# A nanobody against a lipocalin-like protein

The starting design was a nanobody (VHH) set against the β-strands of a lipocalin-like domain-containing protein from Gemmatimonadota. Its CDR3 loop reached a largely hydrophobic surface, while CDR1, CDR2 and part of the framework met neighboring strands and loops.

Target sequence: MRRLAMFALVSTLAACSMDSTGPNGSVAGTYTLQRINGQTLPYTFSSGLRLTSDELTLMSDGTYQDVSRYSDGTSFVDDGDYSEYNGAITFYSSTGETIQGSVSGNVLTQVLNNYTQVFQRN

Starting nanobody sequence: QVQLVESGGGSVQAGGSLRLSCAASGVISRIIVMGWFRQAPGKQREFVAAITVRGGVTYYADSVKGRFTITRDNAKNTMYLQMDSLKPEDTAVYYCNAIVYEALGLVYDYWGQGTQVTVSS

A model of the two together, with the target as the first chain:
Amino acid sequence: MRRLAMFALVSTLAACSMDSTGPNGSVAGTYTLQRINGQTLPYTFSSGLRLTSDELTLMSDGTYQDVSRYSDGTSFVDDGDYSEYNGAITFYSSTGETIQGSVSGNVLTQVLNNYTQVFQRN
Amino acid sequence: QVQLVESGGGSVQAGGSLRLSCAASGVISRIIVMGWFRQAPGKQREFVAAITVRGGVTYYADSVKGRFTITRDNAKNTMYLQMDSLKPEDTAVYYCNAIVYEALGLVYDYWGQGTQVTVSS
């Protein structure tokens, strides 16, 4: 019977498709930047400009927001999506950039352009 | 991406003046700070001056304070270094630098190709 065969196929496919690889609450939270290249904030670039604070929020729906503040009053907001699997985390910025990092416990680490950043979840 | 093009280098007698320019192009809306570095033969590249894009806050190395002035023309996306009271010790290749915001508080350094400044005694 055609309906019975489709029902059995749908049940099998539904069982296989019920798994989720989306973000989970284990990494969600607010992370505060603690160190750049081993130095605490404020971080002084060679130009004398300082990064004074950076706060990264990971939402349980798989989105993020990052707010960075500099000593001249400049701030940037970056947002987008993230994915996490076994401590490997990837950020997909709304501007099209992709950033790789890692999470272990309450510590998020990422490296780009000779800068190593260490964040701590609050 | 950001491209930086320096100009205005040359030779001058001690006590003279030069004005360097650095034009920025490309994705310039994310530039945080622009600056000048210099490298003399056999020496490490050293900081000279910087200016923030939004606040116009200036920074100078102690060796150039009072002699060099950094400015920026926002409409032209061009930074200038006015170098007065030049000394033979100022002889170097001068590099334009931009610090550009990427994401998540991360930045990238962009560099020009450099312009030679030679100060004769």

Numbering runs sequentially along each chain, without an antibody scheme. All structures and effects on binding were computed, and none was tested experimentally. Each round made one mutation in the nanobody and compared the result with the best design so far.

## CDR3 and the target's strands

Round 1 made Ala103Glu, where alanine had rested against target Ile99. Predicted affinity was essentially unchanged, and alanine stayed. The glutamate hydrogen-bonded to target Ser93 and Thr95 but lay near target Asp78, so charge repulsion may have offset the new bonds.

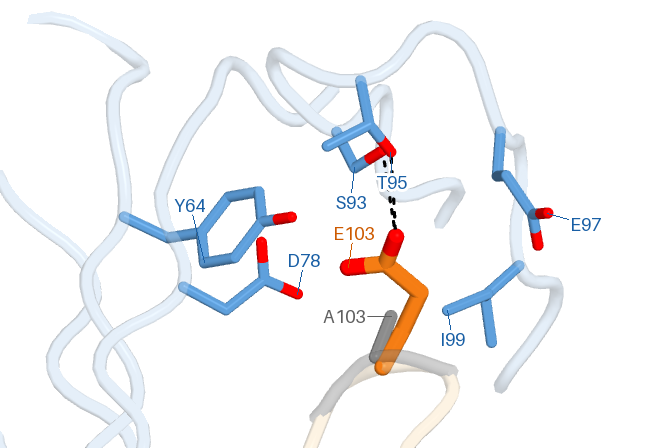
Ala103Glu, with the old side chain in gray, the new one in orange, and target residues including Asp78, Ser93, Thr95 and Ile99 in blue. Throughout, dashed lines are the polar contacts of just the one model drawn; the text goes by what most predictions agree on, which may be fewer bonds.

In round 2, Ile99Trp enlarged the nanobody's own Ile99, which touched target Phe45. The calculation had no clear preference, so isoleucine remained. Tryptophan reached both Phe45 and Tyr115 of the target, but nanobody Val107 lost Tyr115, suggesting that one contact had simply replaced another.

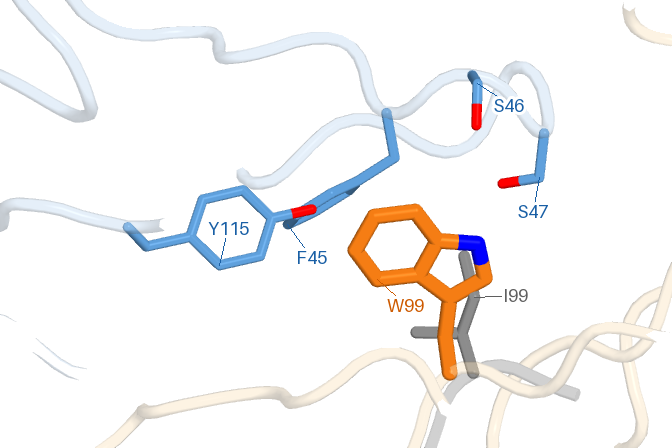
Ile99Trp beside target Phe45 and Tyr115.

Round 3 tested Leu104Ile in a pocket formed by target Leu56, Tyr64, Asp66, Phe91, Ile99 and Gln110. The mutation was computed to be neutral and was set aside. Isoleucine kept these neighbors and added a backbone hydrogen bond to Gln110. The pocket apparently accepted either shape of an equally sized aliphatic side chain.

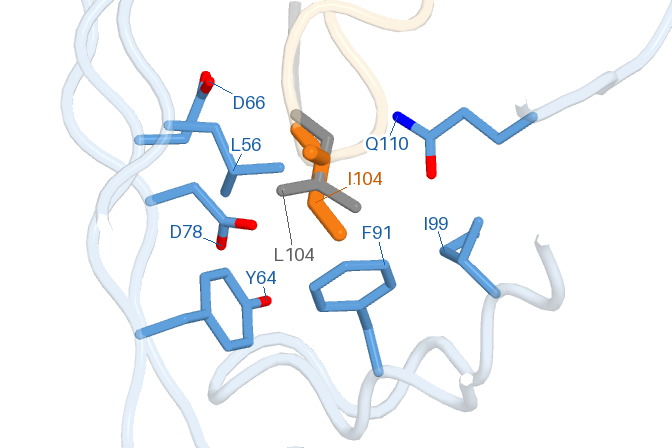
Leu104Ile among target Leu56, Tyr64, Phe91, Ile99 and Gln110.

## CDR2 and the region around target Ser47

Tyr59Leu, in round 4, replaced a ring lying across target Ser47, Gly48 and Leu49. Predicted affinity held about level, and tyrosine was retained. Leucine only grazed Ser47 and Gly48, which suggested that the full ring contact was dispensable.

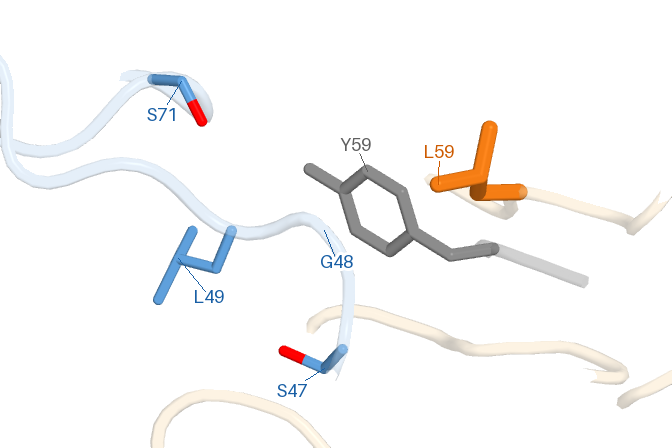
Tyr59Leu near target Ser47, Gly48 and Leu49.

## CDR3 and the strands around target Leu112

Round 5 introduced Leu106Phe at a position touching target Ile99, Leu112 and Gln117. Predicted affinity increased, making this the best design so far. Phenylalanine preserved those contacts and extended to target Gln110, Val111 and Tyr115, while the backbone of nanobody Leu104 gained a hydrogen bond to target Gln117. The broad ring probably covered surface that leucine had left open.

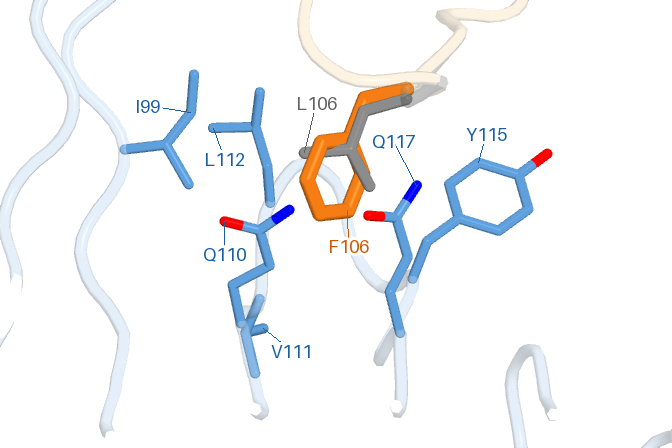
Leu106Phe with target Ile99, Gln110, Val111, Leu112, Tyr115 and Gln117.

## The surface around target Phe76 and Leu49

In round 6, Tyr101Arg exchanged a tyrosine that lay against target Phe76 and Asp78. The calculation rated the two designs about equally, and tyrosine stayed. Arginine still touched Phe76, and it formed a salt bridge with target Asp66 and a hydrogen bond with target Ser68. These may only have repaid the cost of losing the ring and drawing a charge out of water.

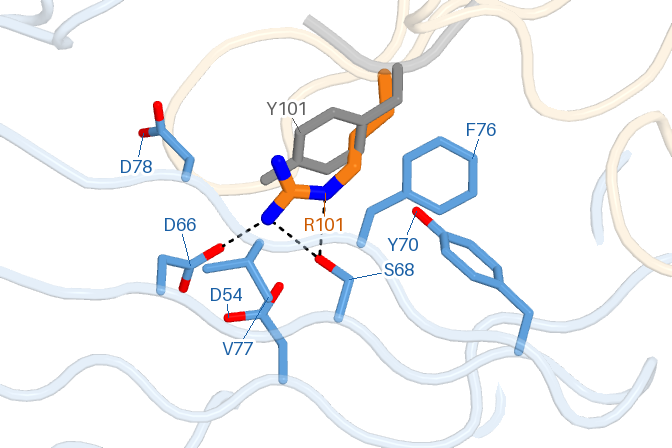
Tyr101Arg near target Asp66, Ser68, Phe76 and Asp78.

Round 7 made Ile32Leu in CDR1, where isoleucine contacted target Leu49, Tyr70 and Phe76. The mutation was favored by the calculation and carried forward. Leucine kept the two aromatic partners but lost Leu49. The contacts alone did not explain the gain.

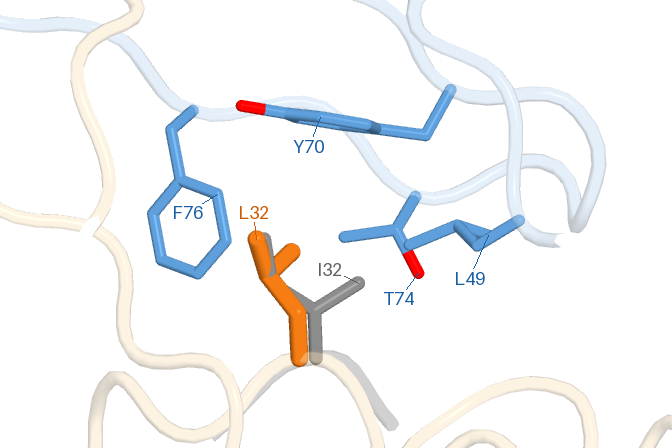
Ile32Leu beside target Leu49, Tyr70 and Phe76.

Tyr59Thr, in round 8, shortened the side chain spanning target Ser47, Gly48 and Leu49. Predicted affinity decreased, and the mutation was dropped. Threonine made only glancing contact with Ser47, and nanobody Thr52 lost its hydrogen bond to target Asp72. Since leucine had been tolerated, this position seemed to need some hydrophobic bulk, though not necessarily a ring.

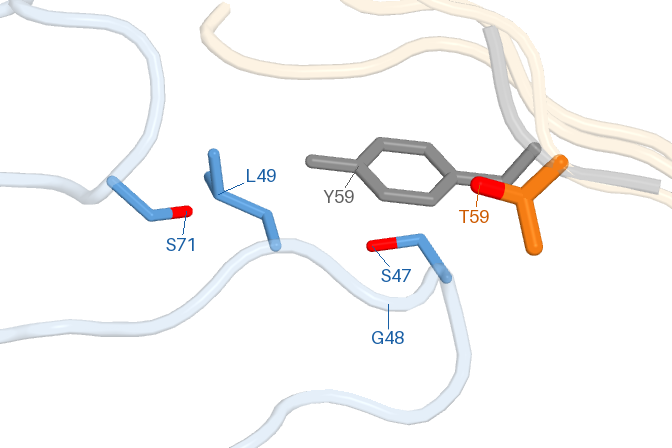
Tyr59Thr with target Ser47, Gly48 and Leu49.

Round 9 tested Tyr101Met, replacing the ring next to target Phe76 and Asp78. It was computed to be strongly unfavorable and was rejected. Methionine held Phe76 but lost Asp78. Unlike arginine, it formed no polar bonds of its own, which may have left the loss of the ring uncompensated.

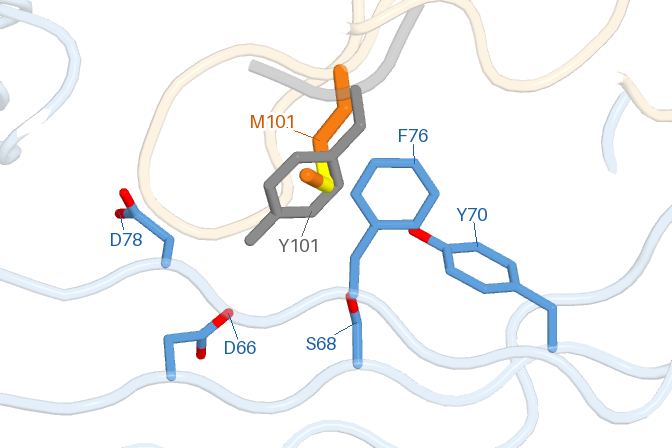
Tyr101Met near target Phe76 and Asp78.

## The CDR3 tip and its surroundings

Round 10 introduced Glu102Ile. The glutamate had hydrogen-bonded to target Asn113 and, through its backbone, to target Thr95, while lying close to target Glu97. The mutation was computed to be favorable and was kept. Isoleucine gave up both bonds and settled against Glu97. Relief of repulsion between the two carboxylates probably outweighed the lost bonds.

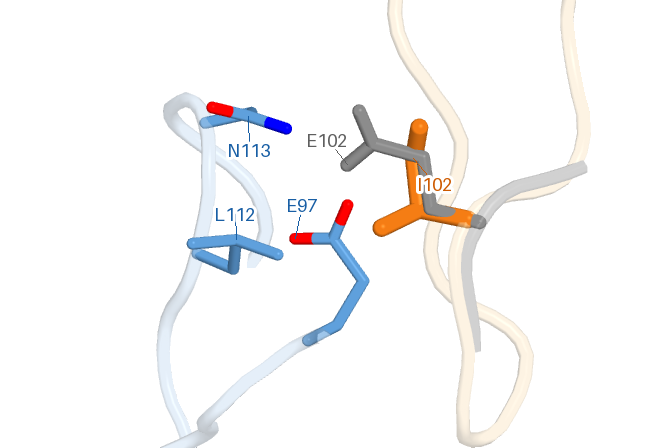
Glu102Ile beside target Glu97, Leu112 and Asn113.

In round 11, Leu104Phe put a ring where leucine sat among target Leu56, Tyr64, Asp66, Phe91 and Ile99. The calculation disfavored it, so leucine remained. Phenylalanine kept those neighbors and reached target Gln110, but its backbone no longer bonded to target Asp78. Contacts also shifted as far away as CDR2, suggesting that the larger side chain altered how the nanobody sat.

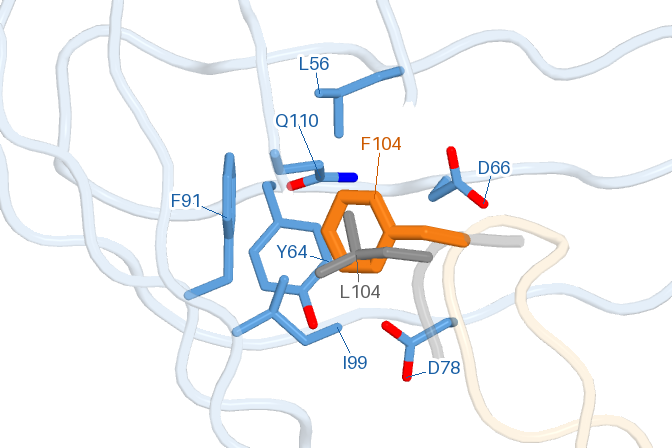
Leu104Phe among target Leu56, Tyr64, Asp78, Phe91 and Gln110.

## CDR2 and the turn at target Asp72

Gly55His, in round 12, added a side chain where glycine had made a backbone hydrogen bond to target Asp72. Predicted affinity increased, and histidine joined the best design so far. In place of that bond, it lay against target Asp72, Gly73 and Thr74. Its polar ring was plausibly well suited to covering this polar turn.

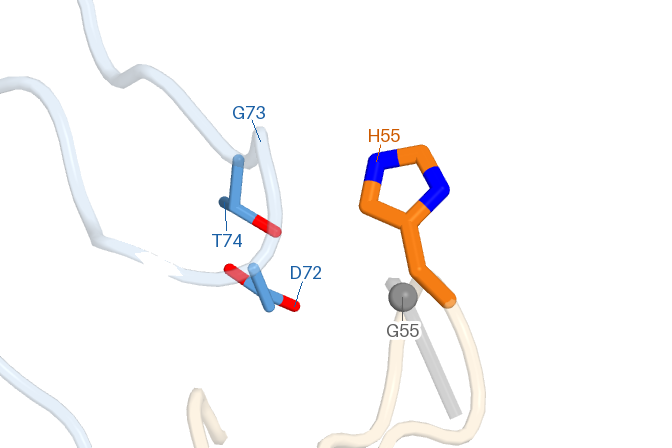
Gly55His with target Asp72, Gly73 and Thr74.

## CDR3 from base to tip

Round 13 made Ile99Val, trimming the nanobody residue that touched target Phe45. Predicted affinity changed little, and isoleucine stayed. Valine had no persistent target contact, so the isoleucine contact was perhaps worth little, or was balanced by small adjustments elsewhere.

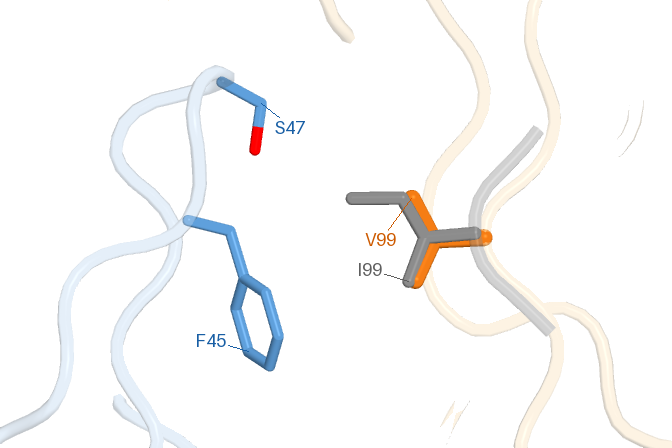
Ile99Val near target Phe45 and Ser47.

Round 14 repeated Tyr101Arg, with tyrosine now touching only target Phe76. This time the mutation was disfavored by the calculation, and it was discarded. Arginine again bonded to target Asp66 and Ser68, and it touched target Tyr70 and Phe76. These contacts did not explain the decline, but the design had acquired Ile32Leu + Gly55His + Glu102Ile since round 6, and the effect apparently depended on that background.

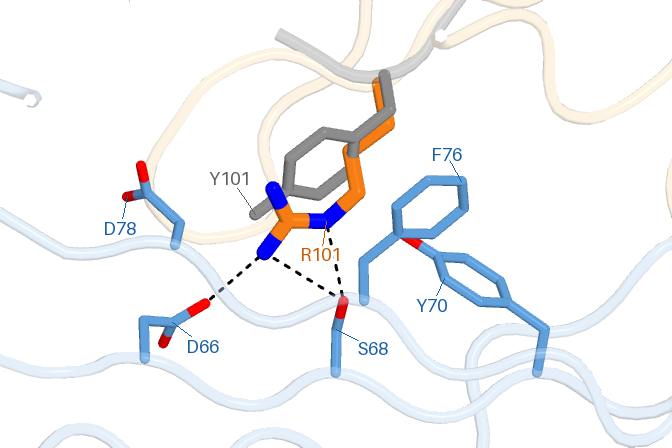
Tyr101Arg with target Asp66, Ser68, Tyr70 and Phe76.

Tyr101Lys, in round 15, replaced the same ring on target Phe76 with another positive side chain. Predicted affinity decreased, leaving tyrosine in place. Lysine touched Phe76 without forming a salt bridge, and nanobody Leu104 and Val107 lost contact with target Leu56 and Tyr115, respectively. A flexible chain may have supported the loop less well than the ring.

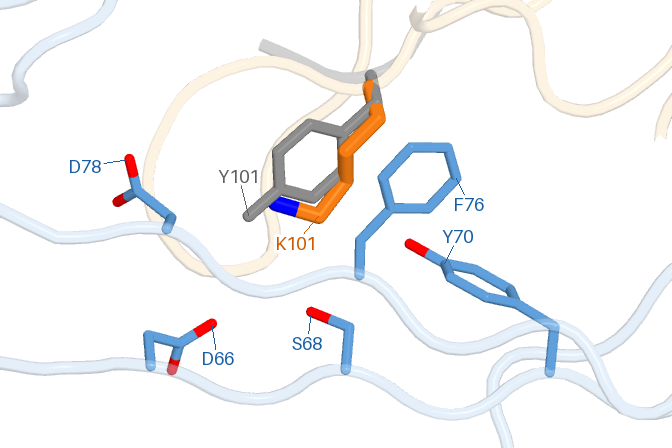
Tyr101Lys near target Asp66, Phe76 and Asp78.

Round 16 tested Leu104Arg in the pocket lined by target Leu56, Tyr64, Asp66, Phe91 and Ile99. Predicted affinity decreased sharply, and leucine was retained. Arginine made a salt bridge with Asp66 and a hydrogen bond with target Gln110, but lost the backbone bond to target Asp78. Burying a large charged group among mostly hydrophobic residues probably cost more than the new bonds returned.

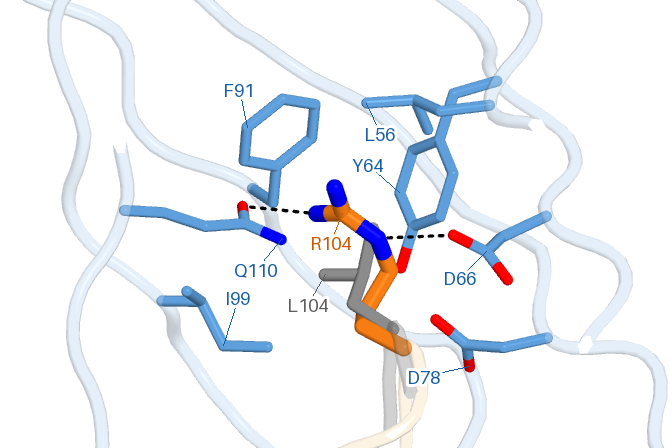
Leu104Arg among target Tyr64, Asp66, Asp78, Phe91 and Gln110.

In round 17, Ile99Leu moved the branch point of the side chain facing target Phe45. The mutation was computed to be favorable and was adopted. Leucine still touched Phe45, and nanobody Gly105 gained a backbone hydrogen bond to target Asp66. Because larger and smaller residues had both been neutral, shape and its influence on the loop seemed to matter more than size.

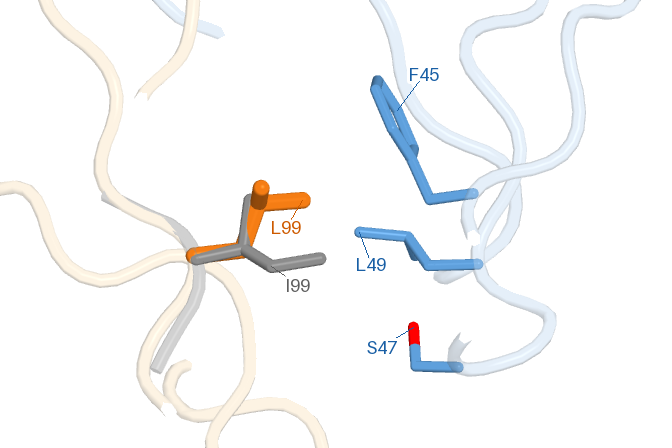
Ile99Leu beside target Phe45, Ser47 and Leu49.

## The whole interface

The best design overall carried Ile32Leu + Gly55His + Ile99Leu + Glu102Ile + Leu106Phe. The calculation favored it over the starting design by a large margin, and its interface was modeled with confidence.

Final nanobody sequence: QVQLVESGGGSVQAGGSLRLSCAASGVISRILVMGWFRQAPGKQREFVAAITVRHGVTYYADSVKGRFTITRDNAKNTMYLQMDSLKPEDTAVYYCNALVYIALGFVYDYWGQGTQVTVSS

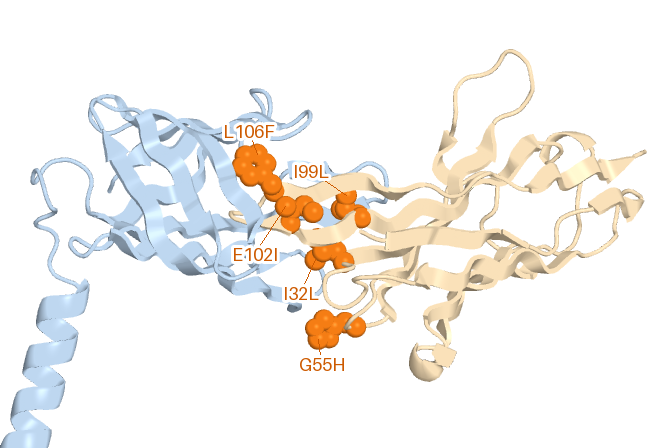
The final complex, with the target in pale blue, the nanobody in pale orange, and side chains that differ from the start as orange spheres.

Against this target, the predictions favored an interface carried by CDR3. Nanobody position 104 did best with a medium aliphatic side chain, leucine or isoleucine, in the pocket by target Tyr64 and Phe91. Phenylalanine was preferred at 106, spreading toward target Tyr115, and tyrosine was the most dependable choice at 101, against target Phe76. Uncharged isoleucine suited 102, beside target Glu97, and leucine suited 99, against target Phe45.

Outside CDR3, the predictions favored leucine at nanobody position 32 against target Tyr70 and Phe76, histidine at 55 over the turn at target Asp72, and tyrosine or leucine at 59. They argued against a bulkier or charged residue at 104, flexible replacements for the ring at 101, an acidic residue at 102 and a small polar one at 59. Added salt bridges did not by themselves raise predicted affinity, whereas every retained mutation placed a ring or an aliphatic side chain against the target.